# Reading a minibinder's interface with a terminase

The target is a terminase from Pseudomonadota, possibly just one domain of it, and the binder is a 69-residue minibinder. All structures and outcomes here are computed, not measured.

Target sequence: MKKKPWQQLDKYYTDLIGDEFLMKARYFRKVQVETPEQFDSIAKHCEVERRTAYYWAEIGRAFGDLEVDEKRLSRIGWTKAQIIAKHINQDSCEELLTIAENSSAHDLALLVRGEKPVKGTRVITLYLKARQYKIFSQVILAHGGSKSGNGLVNKEAALTAALSKLPSAQLPPQ

Starting binder: MKEYELPFLLKISGLSSSVAPPFLQAYSRMPEEDRPEFLEFLRKKTSGMSPKEADKYILKMAMLLFIEV

The two are predicted to dock like this:
Amino acid sequence: MKKKPWQQLDKYYTDLIGDEFLMKARYFRKVQVETPEQFDSIAKHCEVERRTAYYWAEIGRAFGDLEVDEKRLSRIGWTKAQIIAKHINQDSCEELLTIAENSSAHDLALLVRGEKPVKGTRVITLYLKARQYKIFSQVILAHGGSKSGNGLVNKEAALTAALSKLPSAQLPPQ
Amino acid sequence: MKEYELPFLLKISGLSSSVAPPFLQAYSRMPEEDRPEFLEFLRKKTSGMSPKEADKYILKMAMLLFIEV
Repeated sequence: MKKKPWQQLDKYYTDLIGDEFLMKARYFRKVQVETPEQFDSIAKHCEVERRTAYYWAEIGRAFGDLEVDEKRLSRIGWTKAQIIAKHINQDSCEELLTIAENSSAHDLALLVRGEKPVKGTRVITLYLKARQYKIFSQVILAHGGSKSGNGLVNKEAALTAALSKLPSAQLPPQ
Repeated sequence: MKEYELPFLLKISGLSSSVAPPFLQAYSRMPEEDRPEFLEFLRKKTSGMSPKEADKYILKMAMLLFIEV
């Protein structure tokens, strides 16, 4: 006799550790789409903050049509998943997941907003002409930086490594 | 109310209200011929659980069934 749906799902219940937010993301998204009038009541009865339930539904929406490894989503957690959900699509998916895996939630939020890190860092803004940018890019790539889309990653460490090899900054040119 | 539902409803009367809406949502979508077997499965599965453990199990089962159905 074939197993009933609840018999198969009971087997998966013991394996849901670490995947619980993905289940809730799919659930609240389906409620939002199919029975939206029940959304607030269900969240309240489940003792979930309304804002958290909406974040989970947004994760369910954003990742529902993407080909994403669910284990990667489970590892980064729902806070990071929520941060990238507003920006993720099929083209940006791999880049954003990689950044999320290697960033704190705080830094990830700043990065996706285009905001500067605030504590312990200083910002330099450069407007490089094409020739200057070519030289900059070559140095970054030679010292541990890499290309990602139209930009450079790890450029702070690469720049520091490159500059550290120069003779000490001496007196100004004459 | 169907007669086979009464024993289960009496059993769950001590469950927190947090599981009832997701349970009813999944249960109402279930084919009627499957409902008695499902209720018996839940009774057996939760019989050795604390009330808190039973609530957690039933809530997760209800959510998973709603997703898949």

The binder's helix 4 lies across a largely hydrophobic target surface that includes L9, M23 and Y27. Helix 3 covers target W6 and forms salt bridges with target K4 and D10, while helix 2 reaches target E34, Q38 and H45. Each trial is compared with the reference, the best design so far. Substitutions always name binder residues.

## Trial 1

D34N, Y57A and M63L come first. Binder D34 pairs with target K4, Y57 hydrogen-bonds to target D10 and touches Y13, and M63 rests on target M23 and Y27. Were the binder to adopt all three, predicted binding would fall sharply. No reliable pose emerges, perhaps because a charge and an aromatic ring disappear together.

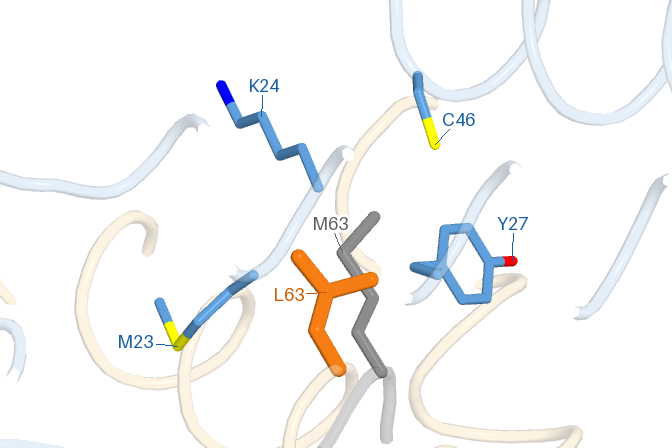
M63L beside target M23, K24, Y27 and C46, with the old side chain gray, the new one orange and target residues blue. In every panel, a dashed line is a polar contact in that particular model; the discussion ignores those that don't recur across predictions.

## Trial 2

P21T replaces a proline against target H45, and I67A shortens a side chain touching target M23, R26 and Y27. There is reason to expect that binding stays about the same, so the reference stands. Binder A67 still touches target R26 and keeps its backbone hydrogen bond to target K30. Binder S18 gains contacts at target H45, C46 and E47, possibly offsetting the lost packing.

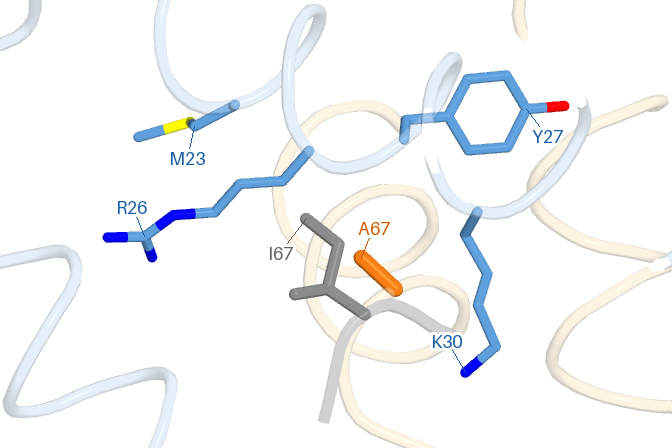
I67A beside target M23, R26, Y27 and K30.

## Trial 3

M61L and L64H alter helix 4, where M61 touches target W6, L9 and D10, and L64 touches target L9, L16 and M23. Against the reference, the pair likely loses on binding. Binder L61 no longer reaches target D10, nor H64 target L16. A polar histidine may suit this greasy patch poorly.

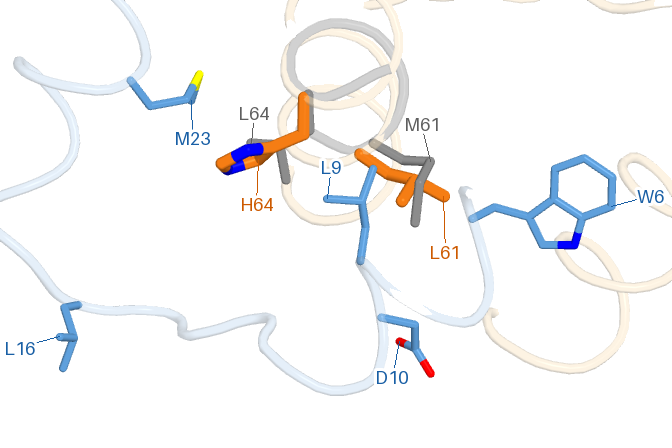
L64H and M61L among target W6, L9, D10, L16 and M23.

## Trial 4

M30K and E37Q change two residues lying against target W6, with E37 also touching target K4. Here the predicted consequence is weaker binding, although both keep their contacts. Charge may be responsible, since both substitutions make the binder more positive near a target lysine.

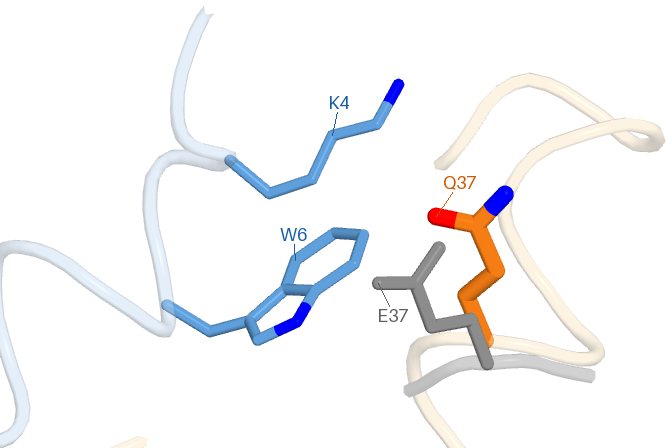
E37Q beside target K4 and W6.

## Trial 5

Q25K replaces a hydrogen-bond partner of target Y27, T35 and Q38, and L65Y replaces a leucine against target P5, W6 and L9. This variant gives a predicted loss of affinity. Its placement is uncertain. Lysine cannot accept hydrogen bonds as glutamine does, and tyrosine may be too bulky.

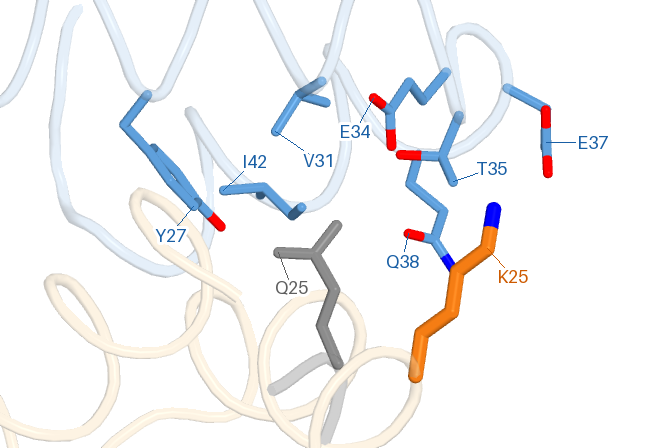
Q25K laid onto the earlier pose, near target Y27, T35 and Q38.

## Trial 6

P21E, K45E, L59M and M63E arrive together. Binder P21 touches target H45, K45 pairs with target D10, L59 grazes target C46, and M63 covers target M23 and Y27. Carrying these, the modelled complex appears far less stable, with no dependable pose. Plausibly, binder E45 repels target D10 and binder E63 puts charge on a hydrophobic surface.

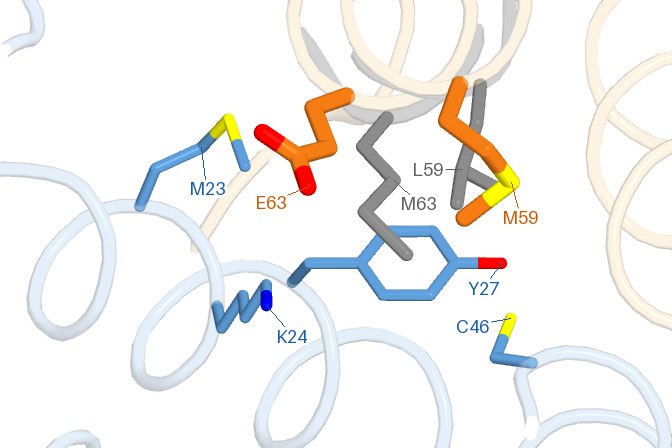
M63E and L59M laid onto the earlier pose, near target M23, K24, Y27 and C46.

## Trial 7

Q25D shortens and charges the partner of target Y27, T35 and Q38, while I67L reshapes the side chain on target M23, R26 and Y27. Were the binder to take both, predicted binding would drop steeply. The pose is unresolved. Since position 67 accepted alanine in trial 2, suspicion leans toward the aspartate, though neither is tested alone.

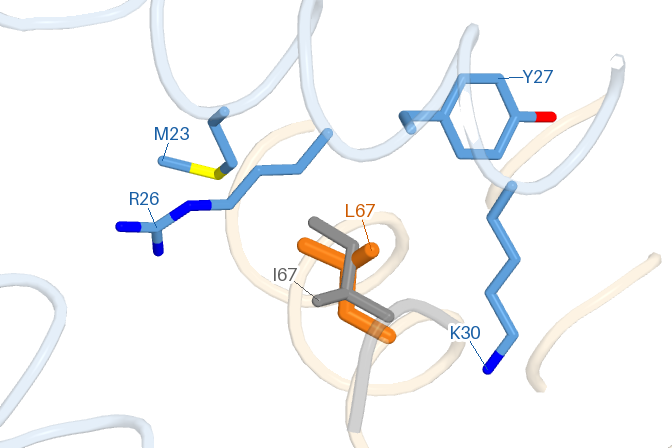
I67L beside target M23, R26, Y27 and K30.

## Trial 8

K56W replaces a lysine that just brushes target Y13, and L64K replaces the leucine on target L9, L16 and M23. We can expect weaker binding. Binder W56 reaches target E20, but K64 loses target L16, as histidine did. This again suggests that position 64 prefers a nonpolar side chain.

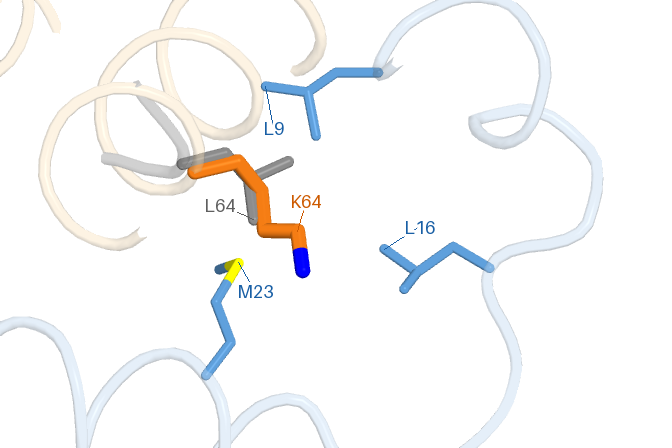
L64K beside target L9, L16 and M23.

## Trial 9

P21F enlarges the residue on target H45, and F66Y adds a hydroxyl to the ring on target Y27, K30 and V31. The pair likely beats the reference on binding and is carried forward. Binder F21 also reaches target I42, Y66 keeps the old contacts, and binder S17 and S18 engage target E47. Broader coverage by helix 2 may explain the gain, even as binder Q25 loses two hydrogen bonds.

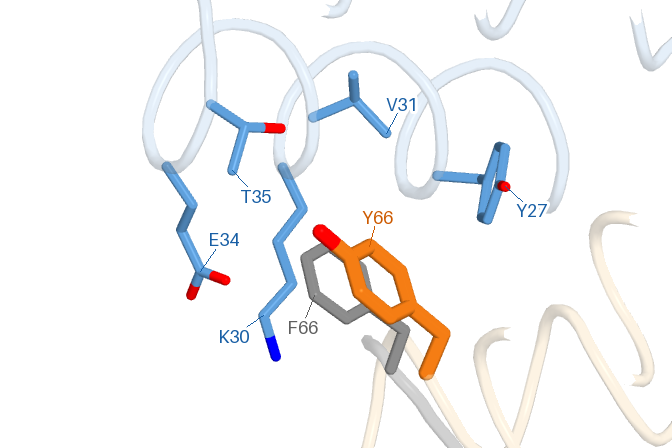
F66Y beside target Y27, K30, V31, E34 and T35.

## Trial 10

M61F puts a ring in place of the methionine on target W6, L9 and D10, and Y66F restores phenylalanine on target Y27, K30 and V31. The predicted consequence is much weaker binding. Both keep their partners, but binder L65 and V69 lose target P5. Because the start already had F66, a rigid F61 displacing helix 4 seems the likelier cause.

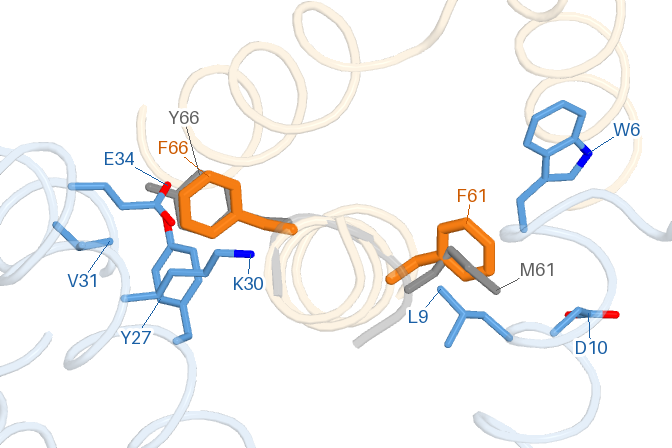
Y66F and M61F, with target W6, L9, D10, Y27, K30 and V31.

## Trial 11

S18N and P22I modify helix 2, where both old residues touch target C46 and S18 also touches target E47. This variant gives a predicted affinity gain and becomes the reference. Binder N18 hydrogen-bonds to target E47, and I22 spreads over target I42, H45 and C46, probably filling space that proline left open. Elsewhere, binder E37 pairs with target K4, and binder Y66 hydrogen-bonds to target T35.

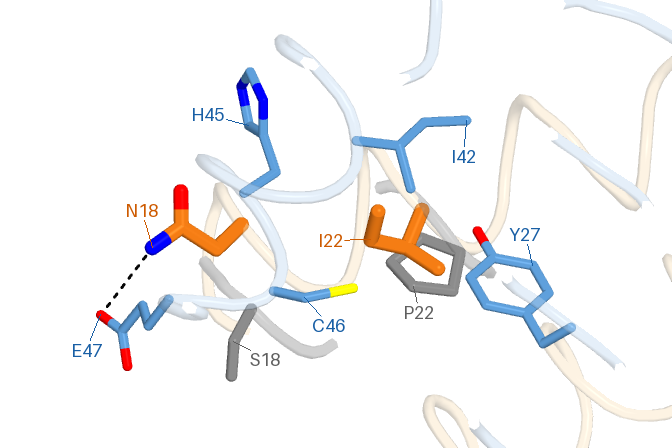
P22I and S18N beside target I42, H45, C46 and E47.

## Trial 12

R29N replaces an arginine that pairs with target E34 while sitting near the like-charged target K30. E68V replaces a glutamate on target L9. With both, the modelled complex appears much less stable. Binder V68 still touches target L9, but N29 makes no lasting contact. The salt bridges to target E34 and E20 vanish, as does the one from binder E37 to target K4, which may explain the drop.

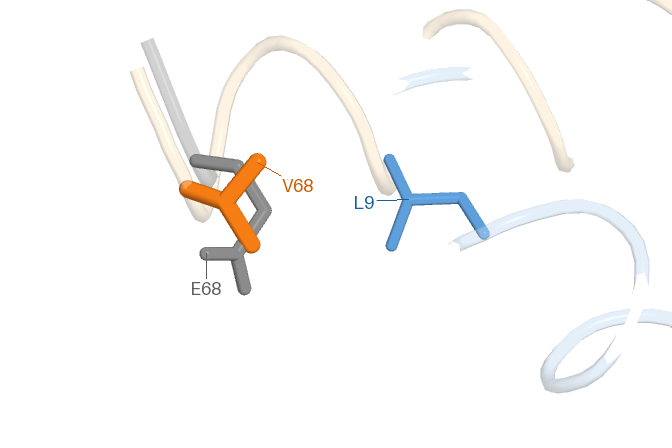
E68V beside target L9.

## Trial 13

N18L and I22Y alter the contacts around target H45, F38M replaces a ring on target W6, and L64E replaces the leucine now on target L9, Y12, Y13 and M23. Were all four adopted, predicted binding would be far weaker. No trustworthy pose results. Burying glutamate at 64 fits the earlier pattern, but any of the four could contribute.

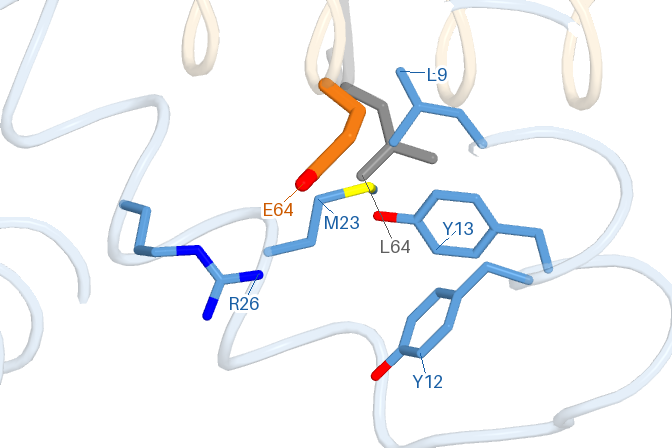
L64E among target L9, Y12, Y13, M23 and R26.

## Trial 14

Q25S, R29I and Y66E change the partners of target Q38, E34 and T35, respectively, and Y66 also covers target Y27, K30 and V31. There is reason to expect much weaker binding. Binder S25 and I29 lose steady contact, while E66 keeps only target Y27 and K30. Removing three polar links and a ring at once probably loosens this side.

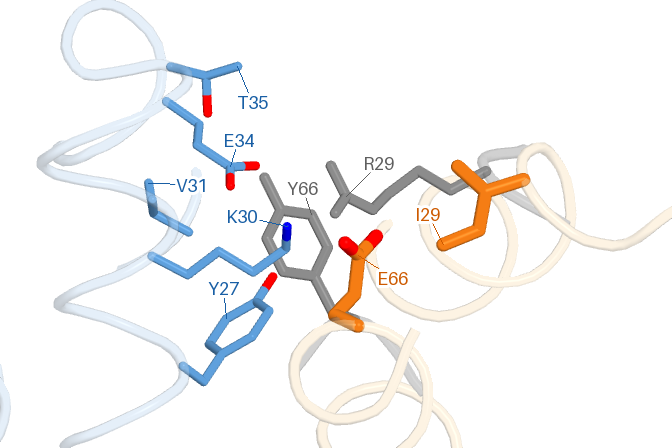
Y66E and R29I near target Y27, K30, V31, E34 and T35.

## Trial 15

The substitutions are P7Y, K56R, K60A and L65M. Binder P7 and K56 have no lasting contacts, K60 pairs with target E20 and touches Y13, L16 and M23, and L65 touches target L9. Against the reference, the set likely wins on binding, and all four are kept. Binder R56 takes over the salt bridge, A60 retains target Y13 and M23, and M65 adds target W6. Binder Y7 stays off the interface. Moving the charge away from the hydrophobic patch may help.

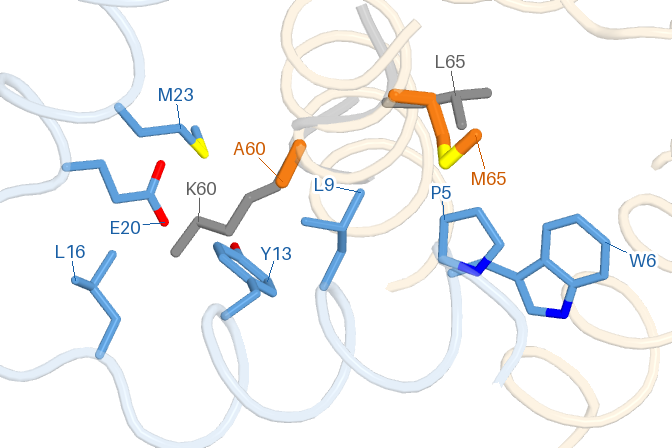
K60A and L65M near target W6, L9, Y13, E20 and M23.

## Trial 16

F8E, A54K and A62S change three residues with no steady target contact. The predicted consequence is stronger binding, and all three are kept. The new side chains also stay clear of the target, so contacts do not explain this result.

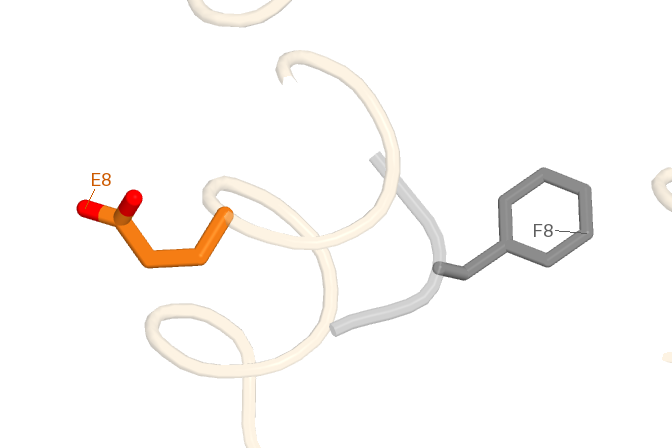
F8E, with the old binder laid onto the new pose and no target residue near enough to draw.

## The final design

The best design comes from trial 16. It is predicted to bind far better than the start, with a confidently modelled interface. It carries P7Y, F8E, S18N, P21F, P22I, A54K, K56R, K60A, A62S, L65M and F66Y.

Final binder: MKEYELYELLKISGLSSNVAFIFLQAYSRMPEEDRPEFLEFLRKKTSGMSPKEKDRYILAMSMLMYIEV

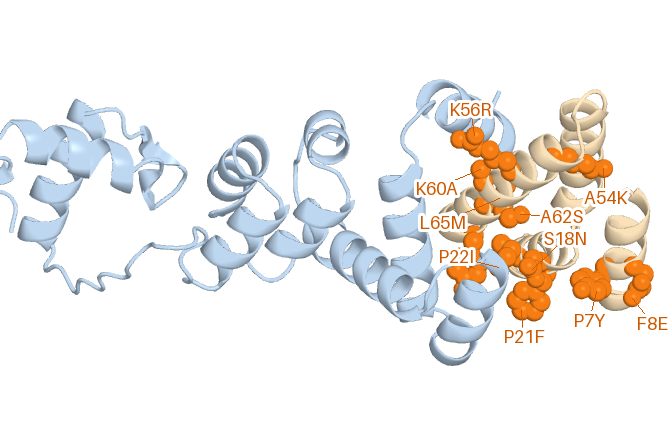
The final complex, with the target pale blue, the binder pale orange and side chains that differ from the start as orange spheres.

## What this target wants

Because substitutions came in groups, these preferences are inferences. The predictions favor hydrophobic cover for target W6, L9 and M23: methionines at binder 61 and 65, leucine at 64, and phenylalanines at 38 and 41. Around target Y27, they favor binder M63 and an aromatic at 66, while 67 tolerates alanine. Near target I42 and H45, larger nonpolar residues at binder 21 and 22 fare well, with binder N18 bonding to target E47.

Around this core, the predictions favor complementary polar partners: binder D34 and E37 for target K4, binder K45 and Y57 for target D10, binder R56 for target E20, binder R29 for target E34, and binder Q25 for target Q38. They disfavor polar or charged residues at binder 64, glutamate at 63 or 66, a bulky ring at 61, and removing a salt bridge without supplying another partner.